# Minibinder mutations at the SpoVG surface

The target is the bacterial septation protein SpoVG, and the binder is a 79-residue, three-helix minibinder.

Target sequence: MEITEVRIKRFEDPQGKLMGFASVTFDGCFVVHNLRIVSGEKGVFVAMPSRQLPNNKFVDVAHPVTNEMRAKIQQAVLRQFEQTKSDPPKETPPPAEPSH

Starting binder sequence: DDDDDDEAIEFLRIFAAALLDELRYRAREKGKDSKIIEALADKFQNEFNKALDIFKKEGKNSKAFKKQLDKMIKIVDAQ

The target site is mostly β-strand. F21, R36, V38, F45, A47, S50, Q52 and F58 offer a mixed greasy and polar face, edged by the charged loop residues K17, E41 and K42 and by helix residue R70. Binder helix 1 covers most of this face: F15 packs on K17 and V38, A17 and L20 pack on F58, and D21 and E22 form salt bridges with R70. Helix 2 adds a D42 salt bridge with K57, and helix 3 reaches E41.

All structures and binding effects here are computed, not measured, and may be mistaken. Each design is compared with the reference, the best design so far, and replaces it only if it ranks higher.

## 1. F15Y, A17G, R28S

This design carries three helix 1 mutations: F15->Y, A17->G and R28->S. Its predicted binding is improved, and it becomes the reference. Y15 keeps the packing of F15 on target K17 and V38. G17 loses most of alanine's contact with F58, and S28 gives up a salt bridge with D60. The contacts do not explain the gain, since two of the three changes remove some.

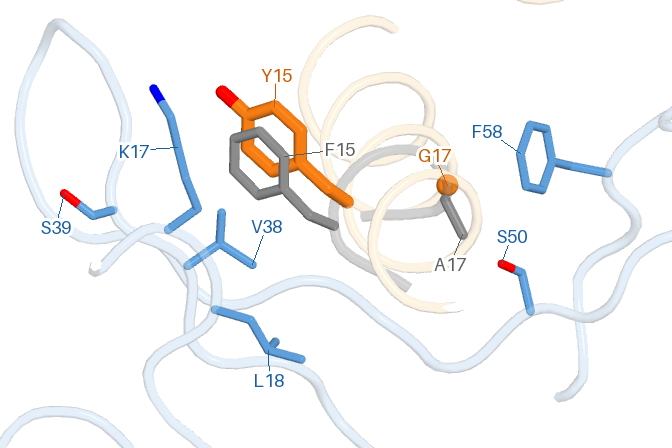
Close-up of F15Y and A17G near target K17, V38, S50 and F58, with the old side chain gray, the new one orange and the target's residues blue. The close-ups each come from a single predicted structure, whose polar contacts are dashed; the discussion ignores those that don't recur across predictions.

## 2. R13A, L52V

R13->A in helix 1 and L52->V in helix 2 give a design that is predicted to bind more weakly, so the reference stands. R13 packs on target Q52 and hydrogen-bonds to it; A13 only grazes Q52 and F58. L52 had slight contact with N56, and V52 has none. Alanine is too short and nonpolar to replace arginine's polar contact, a likely part of the loss, although both mutations were made together.

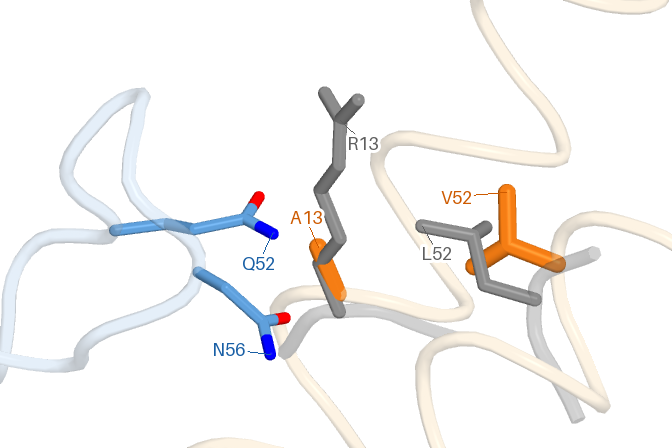
Close-up of R13A and L52V, with target Q52 and N56.

## 3. F11M, I14N, F48Y

Here F11->M and I14->N alter helix 1, and F48->Y alters helix 2. The design ranks higher and becomes the reference. M11 still packs on target F11. N14 gives up packing on L18 but keeps F21 and gains a hydrogen bond to R36. Y48 keeps F58 and adds packing and a hydrogen bond to Q52. Polar groups placed beside polar target residues may account for the gain, which the three mutations share.

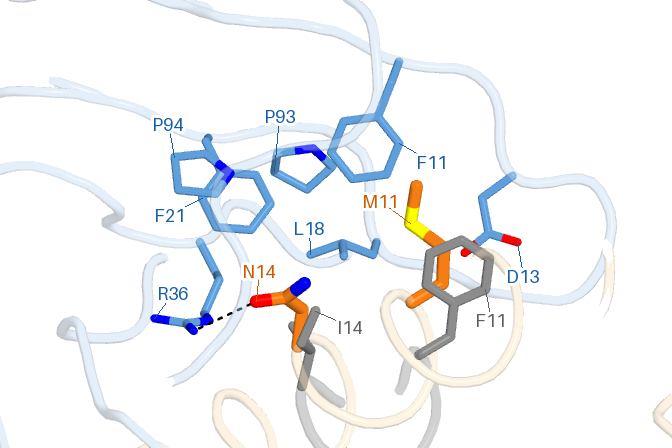
Close-up of F11M and I14N, with target F11, L18, F21 and R36 among the residues drawn.

## 4. E29I, Y48S

With E29->I in helix 1 and Y48->S in helix 2, the complex is predicted to be destabilized, and the reference is kept. Residue 29 makes only slight contact with target N67 before and after. Y48, by contrast, packs on Q52 and F58 and hydrogen-bonds to Q52, while S48 has no steady contact. Serine probably lacks the size and aromatic surface to fill this place.

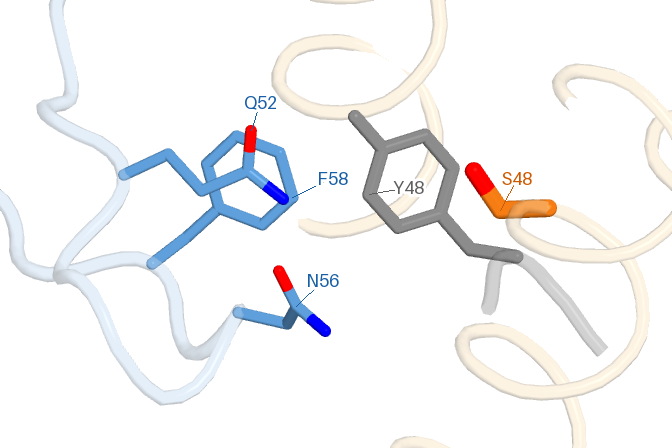
Close-up of Y48S, with target Q52, N56 and F58.

## 5. D6M, Y15L

D6->M, near the start of the binder, is paired with Y15->L in helix 1. The design is superior by the score and becomes the reference. Residue 6 has no steady target contact in either form, and L15 packs on K17 and V38 just as Y15 did. Elsewhere, L52 now packs on N56 and I73 on K17. These small additions may help, but the contacts do not show which mutation matters.

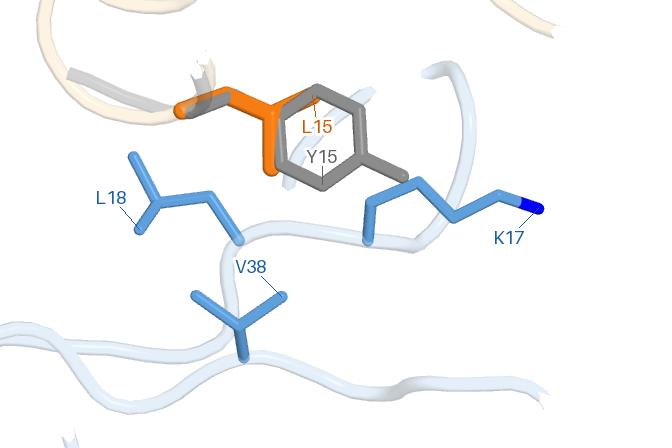
Close-up of Y15L, with target K17, L18 and V38.

## 6. L20M, E22K, Q45S

L20->M and E22->K in helix 1 join Q45->S in helix 2. Predicted binding is reduced, and the reference stays. M20 still packs on target F58. E22 packs on F45 and forms a salt bridge with R70; K22 keeps only the packing. Q45 loses its hydrogen bond to the N56 backbone and its packing on K57. Placing a positive lysine near positive R70 is a plausible cost, though not an isolated one.

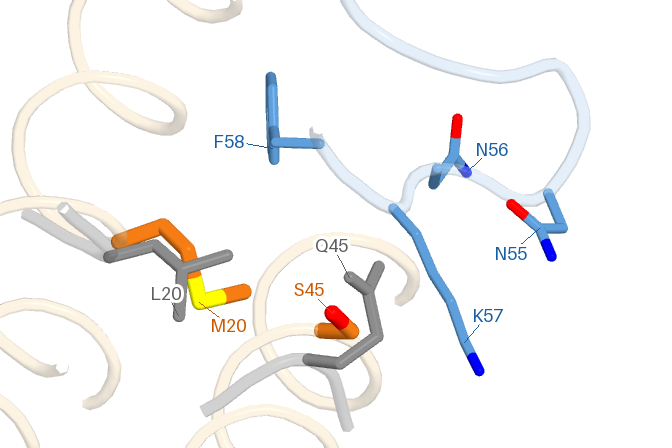
Close-up of L20M and Q45S, with target N55, N56, K57 and F58.

## 7. A16V, G17H, Y25D

A16->V, G17->H and Y25->D all fall in helix 1. This design ranks far lower, so the reference is unchanged. V16 still packs on target F58, H17 gains packing and hydrogen bonds at S50, and D25 gains a salt bridge with R70. Meanwhile, R13 and Y48 lose their contacts with Q52. Bulky histidine in place of glycine may crowd the interface; the added contacts, at any rate, do not bring better predicted binding.

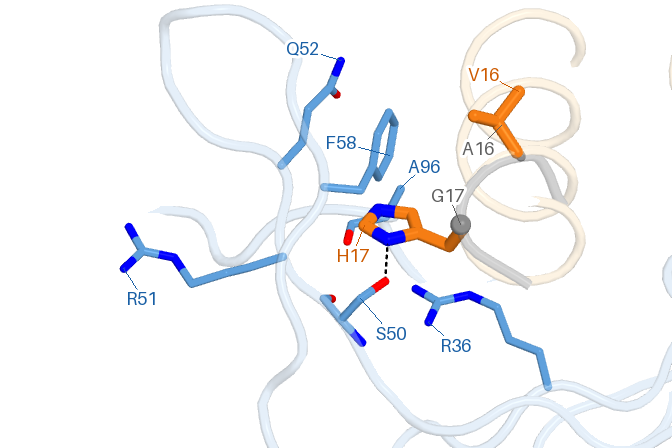
Close-up of A16V and G17H, with target R36, S50, R51, Q52 and F58 among the residues drawn.

## 8. L20T, D21S, D77E

L20->T and D21->S in helix 1 are combined with D77->E in helix 3. The design is predicted to bind more tightly and becomes the reference. T20 still packs on target F58. S21 gives up contacts with A47, M48 and R70, but replaces a like-charge approach to D60 with a hydrogen bond. E77 adds packing on G40 and K42 and side-chain hydrogen bonds to the backbone of E41 and K42. Glutamate's extra length may help it reach this loop, although it remains close to negative E41.

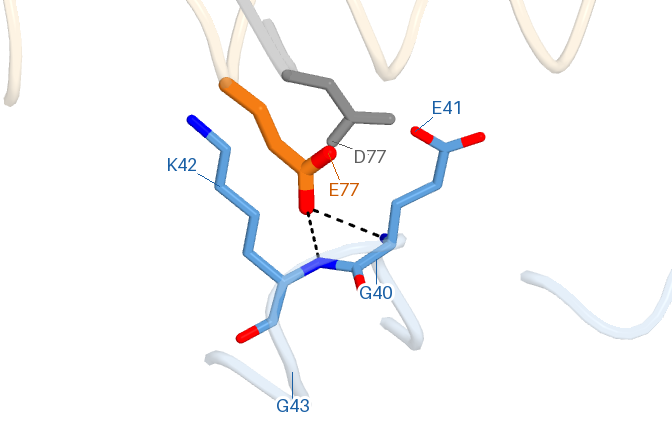
Close-up of D77E, with target G40, E41, K42 and G43.

## 9. R13L, Y48F, E77L

R13->L in helix 1, Y48->F in helix 2 and E77->L in helix 3 make a design with far weaker predicted binding. The reference is retained. L13 leaves target Q52 and F58 for A96, while F48 keeps the packing on F58. L77 packs on F45 but loses every hydrogen bond to the E41–K42 loop. Leucine cannot supply the polar contacts of arginine or glutamate, which probably contributes to the drop.

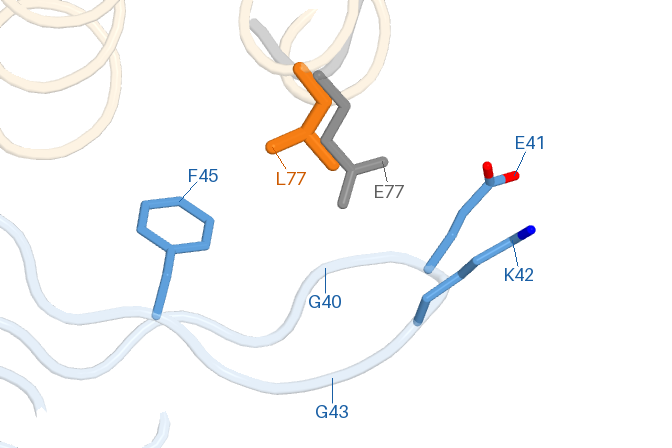
Close-up of E77L, with target G40, E41, K42, G43 and F45.

## 10. M11F, D70A, K74V

M11->F in helix 1 is tested with D70->A and K74->V in helix 3. The result is strongly inferior by the score, and the reference remains. F11 moves from target F11 to D13 and L18. A70 loses the salt bridge with K17, and V74 loses the packing on E41. Removing charged side chains beside oppositely charged residues may be costly, but the whole pose also shifts, so no single cause can be assigned.

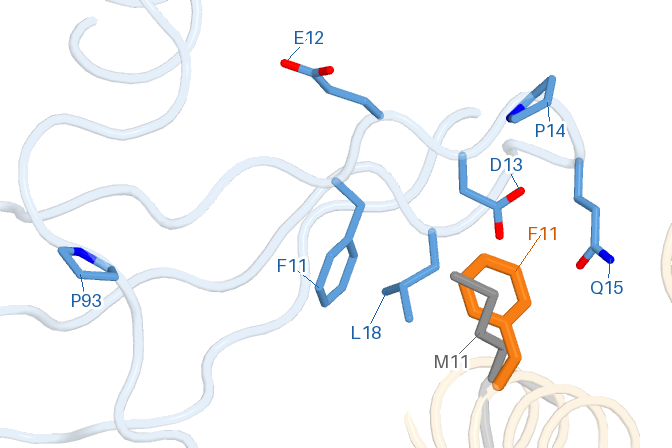
Close-up of M11F, with target F11, D13, P14 and L18 among the residues drawn.

## 11. E7K, Q45N, I73L

E7->K in helix 1, Q45->N in helix 2 and I73->L in helix 3 leave predicted binding about unchanged, and the reference is not replaced. Residue 7 has no steady contact in either form. N45 exchanges a hydrogen bond to the N56 backbone for packing on K57, and L73 moves from K17 to G40 and F45. Contacts lost and gained may roughly balance.

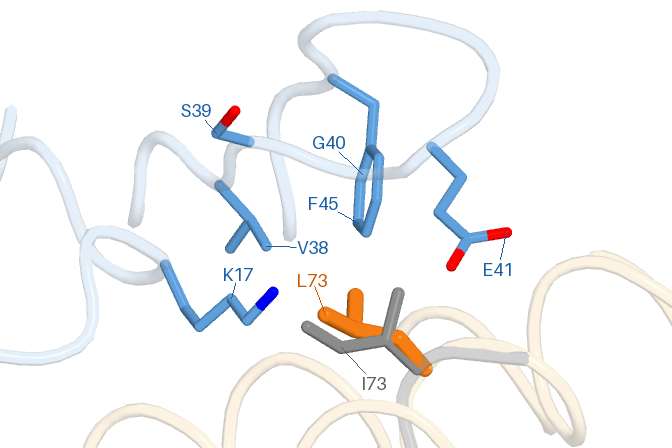
Close-up of I73L, with target K17, G40, E41 and F45 among the residues drawn.

## 12. N14F, K43R, F55L

N14->F lies in helix 1; K43->R and F55->L lie in helix 2. The design ranks level with the reference, which stays in place. F14 keeps packing on target F21 but loses L18 and the hydrogen bond to R36. Residues 43 and 55 have no steady target contact before or after. Aromatic packing on F21 may offset the lost polar contact.

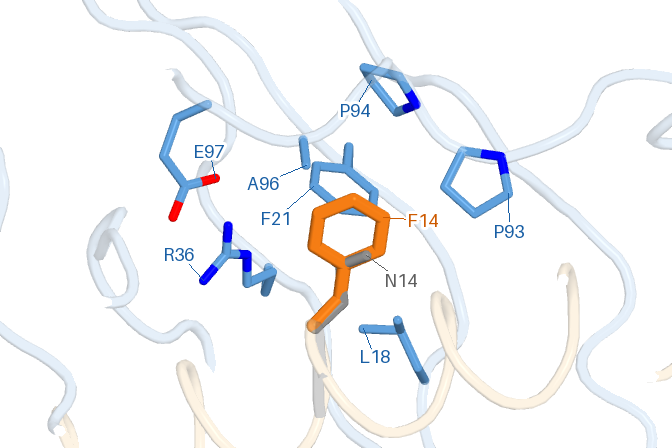
Close-up of N14F, with target L18, F21 and R36 among the residues drawn.

## 13. L15Y, K35G

L15->Y in helix 1 and K35->G in helix 2 make no clear difference to predicted binding, so the reference holds. Y15 packs on target K17 and V38, as L15 does, and residue 35 has no steady contact in either form. I73 shifts from K17 to G40 and F45. Leucine and tyrosine both seem able to cover V38 and the K17 side chain.

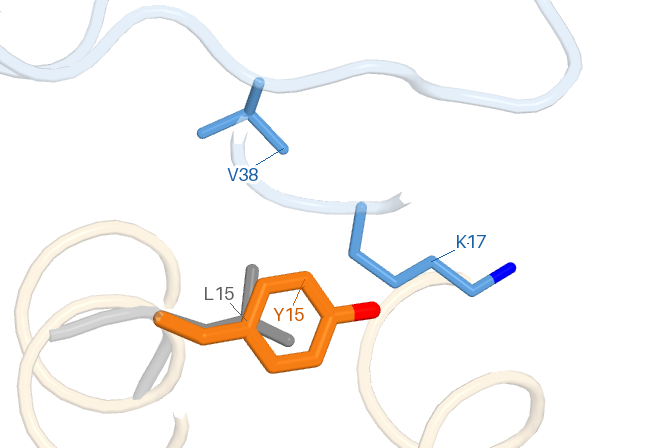
Close-up of L15Y, with target K17 and V38.

## 14. T20V, R24V, L69R

T20->V and R24->V in helix 1 are joined by L69->R in helix 3. The complex is predicted to be strongly destabilized, and the reference is kept. V20 still packs on target F58. V24 loses the side-chain hydrogen bond to the F58 backbone, and R69 trades packing on Q15 for a slight touch on K17, where like charges may repel. The pose shifts as well, and the D70 salt bridge with K17 disappears.

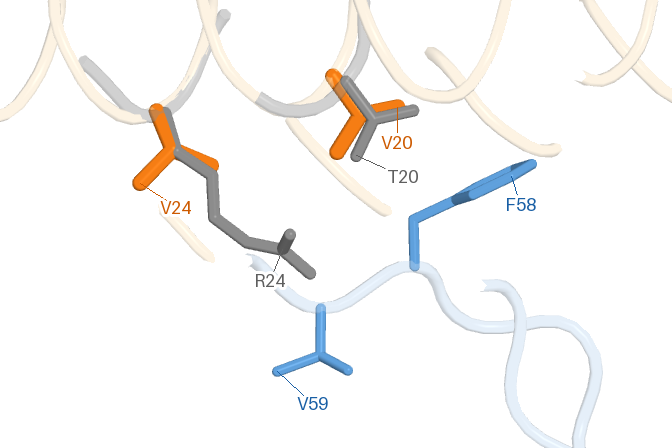
Close-up of T20V and R24V, with target F58 and V59.

## 15. L19F, L69Y, D70N

L19->F in helix 1 and L69->Y and D70->N in helix 3 give a design that ranks lower, leaving the reference as it was. F19 gains packing on target V38 and F45. Y69, however, loses Q15, and N70 loses the salt bridge with K17. Neutral asparagine cannot replace aspartate's charge, one likely reason that the added aromatic packing does not pay off.

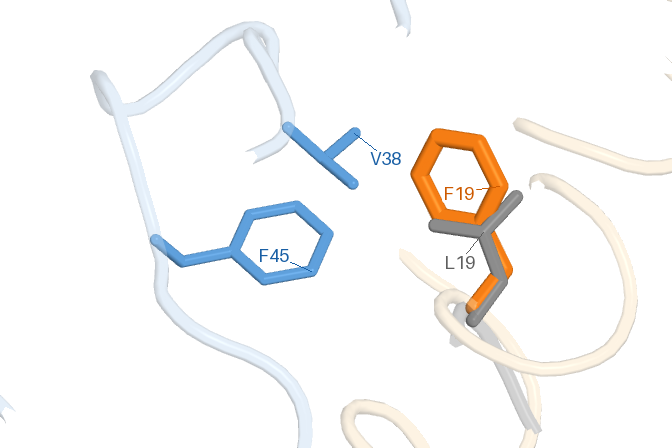
Close-up of L19F, with target V38 and F45.

## 16. L15Y, S34A

L15->Y returns, now with S34->A in helix 2. Predicted binding is again about the same, and the reference stands. Y15 keeps the packing on target K17 and V38, residue 34 has no steady contact, and I73 again moves from K17 to G40 and F45. The result fits the view that either side chain suits position 15.

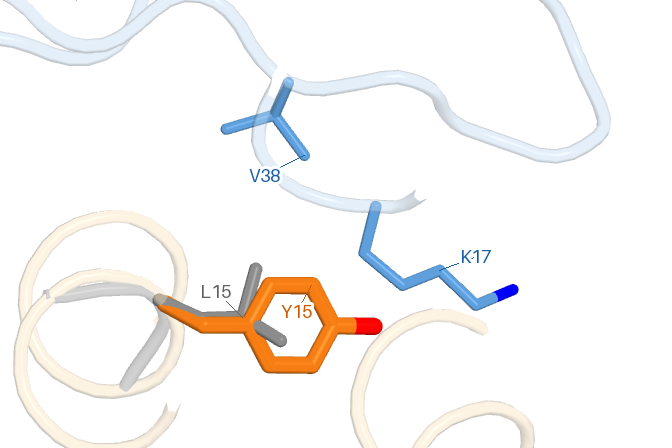
Close-up of L15Y, with target K17 and V38.

## 17. E7K, Q45N

E7->K and Q45->N are tested without a change at I73. No real shift in predicted binding follows, and the reference is retained. K7 now packs on target T92, while N45 again packs on K57 instead of hydrogen-bonding to the N56 backbone. Since adding I73->L to this pair also made no clear difference, leucine appears tolerated at position 73.

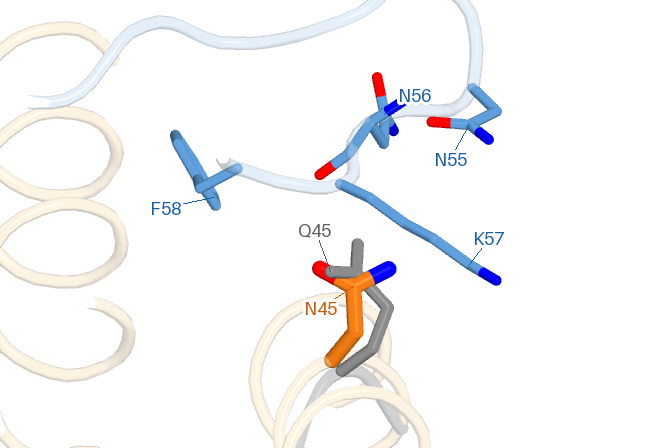
Close-up of Q45N, with target N55, N56, K57 and F58.

## 18. A18Q, E22R, R24K

A18->Q, E22->R and R24->K all lie in helix 1. The design is predicted to bind far more weakly, and the reference is unchanged. In the reference, A18 packs on target R36, E22 pairs with R70, and R24 hydrogen-bonds to the F58 backbone. The model of the new complex is too uncertain to show what replaces these contacts. Positive R22 facing positive R70 is a plausible problem.

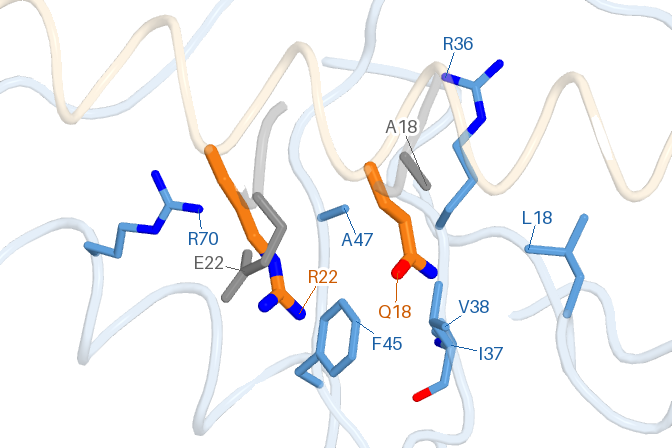
Close-up of A18Q and E22R, laid onto the earlier design's pose, with target R36, V38, F45 and R70 among the residues drawn.

## Final design

The best design is the one from section 8, predicted to bind far better than the starting binder.

Final binder sequence: DDDDDMEAIEMLRNLAGALTSELRYRASEKGKDSKIIEALADKFQNEYNKALDIFKKEGKNSKAFKKQLDKMIKIVEAQ

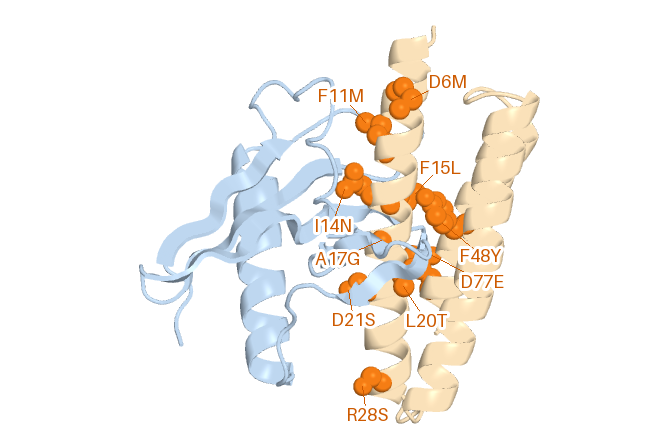
The whole final complex, with the target pale blue, the binder pale orange and the side chains that differ from the start as orange spheres.

## What this target wants from a binder

The predictions favor a helix 1 that matches the mixed strand surface residue by residue. Near target F58, small or medium side chains at positions 16, 17 and 20 accompany the best result. Position 15 accepts leucine or tyrosine over K17 and V38, and position 14 accepts asparagine or phenylalanine against F21. Arginine at 13 suits Q52, and arginine at 24 suits the F58 backbone; every design that replaces either one ranks lower, always alongside other mutations.

Charge needs matching. E22 belongs opposite R70, since both positively charged replacements appear in weaker designs. D70 likewise pairs with K17, and both neutral replacements accompany losses. E77 serves the E41–K42 loop better than leucine appears to, while L69 is best left packed on Q15.

In helix 2, an aromatic residue at 48 covers F58. Tyrosine is present in the best design, serine looks too small, and phenylalanine was tested only among other disruptive changes. Position 45 tolerates asparagine, whereas serine appears in a weaker design.

The mutations to avoid are those that put positive charge near R70, remove polar side chains that contact Q52 or the E41–K42 loop, or add bulk at position 17. Most were tested in combination, so their separate effects remain uncertain. More contacts alone do not ensure better predicted binding.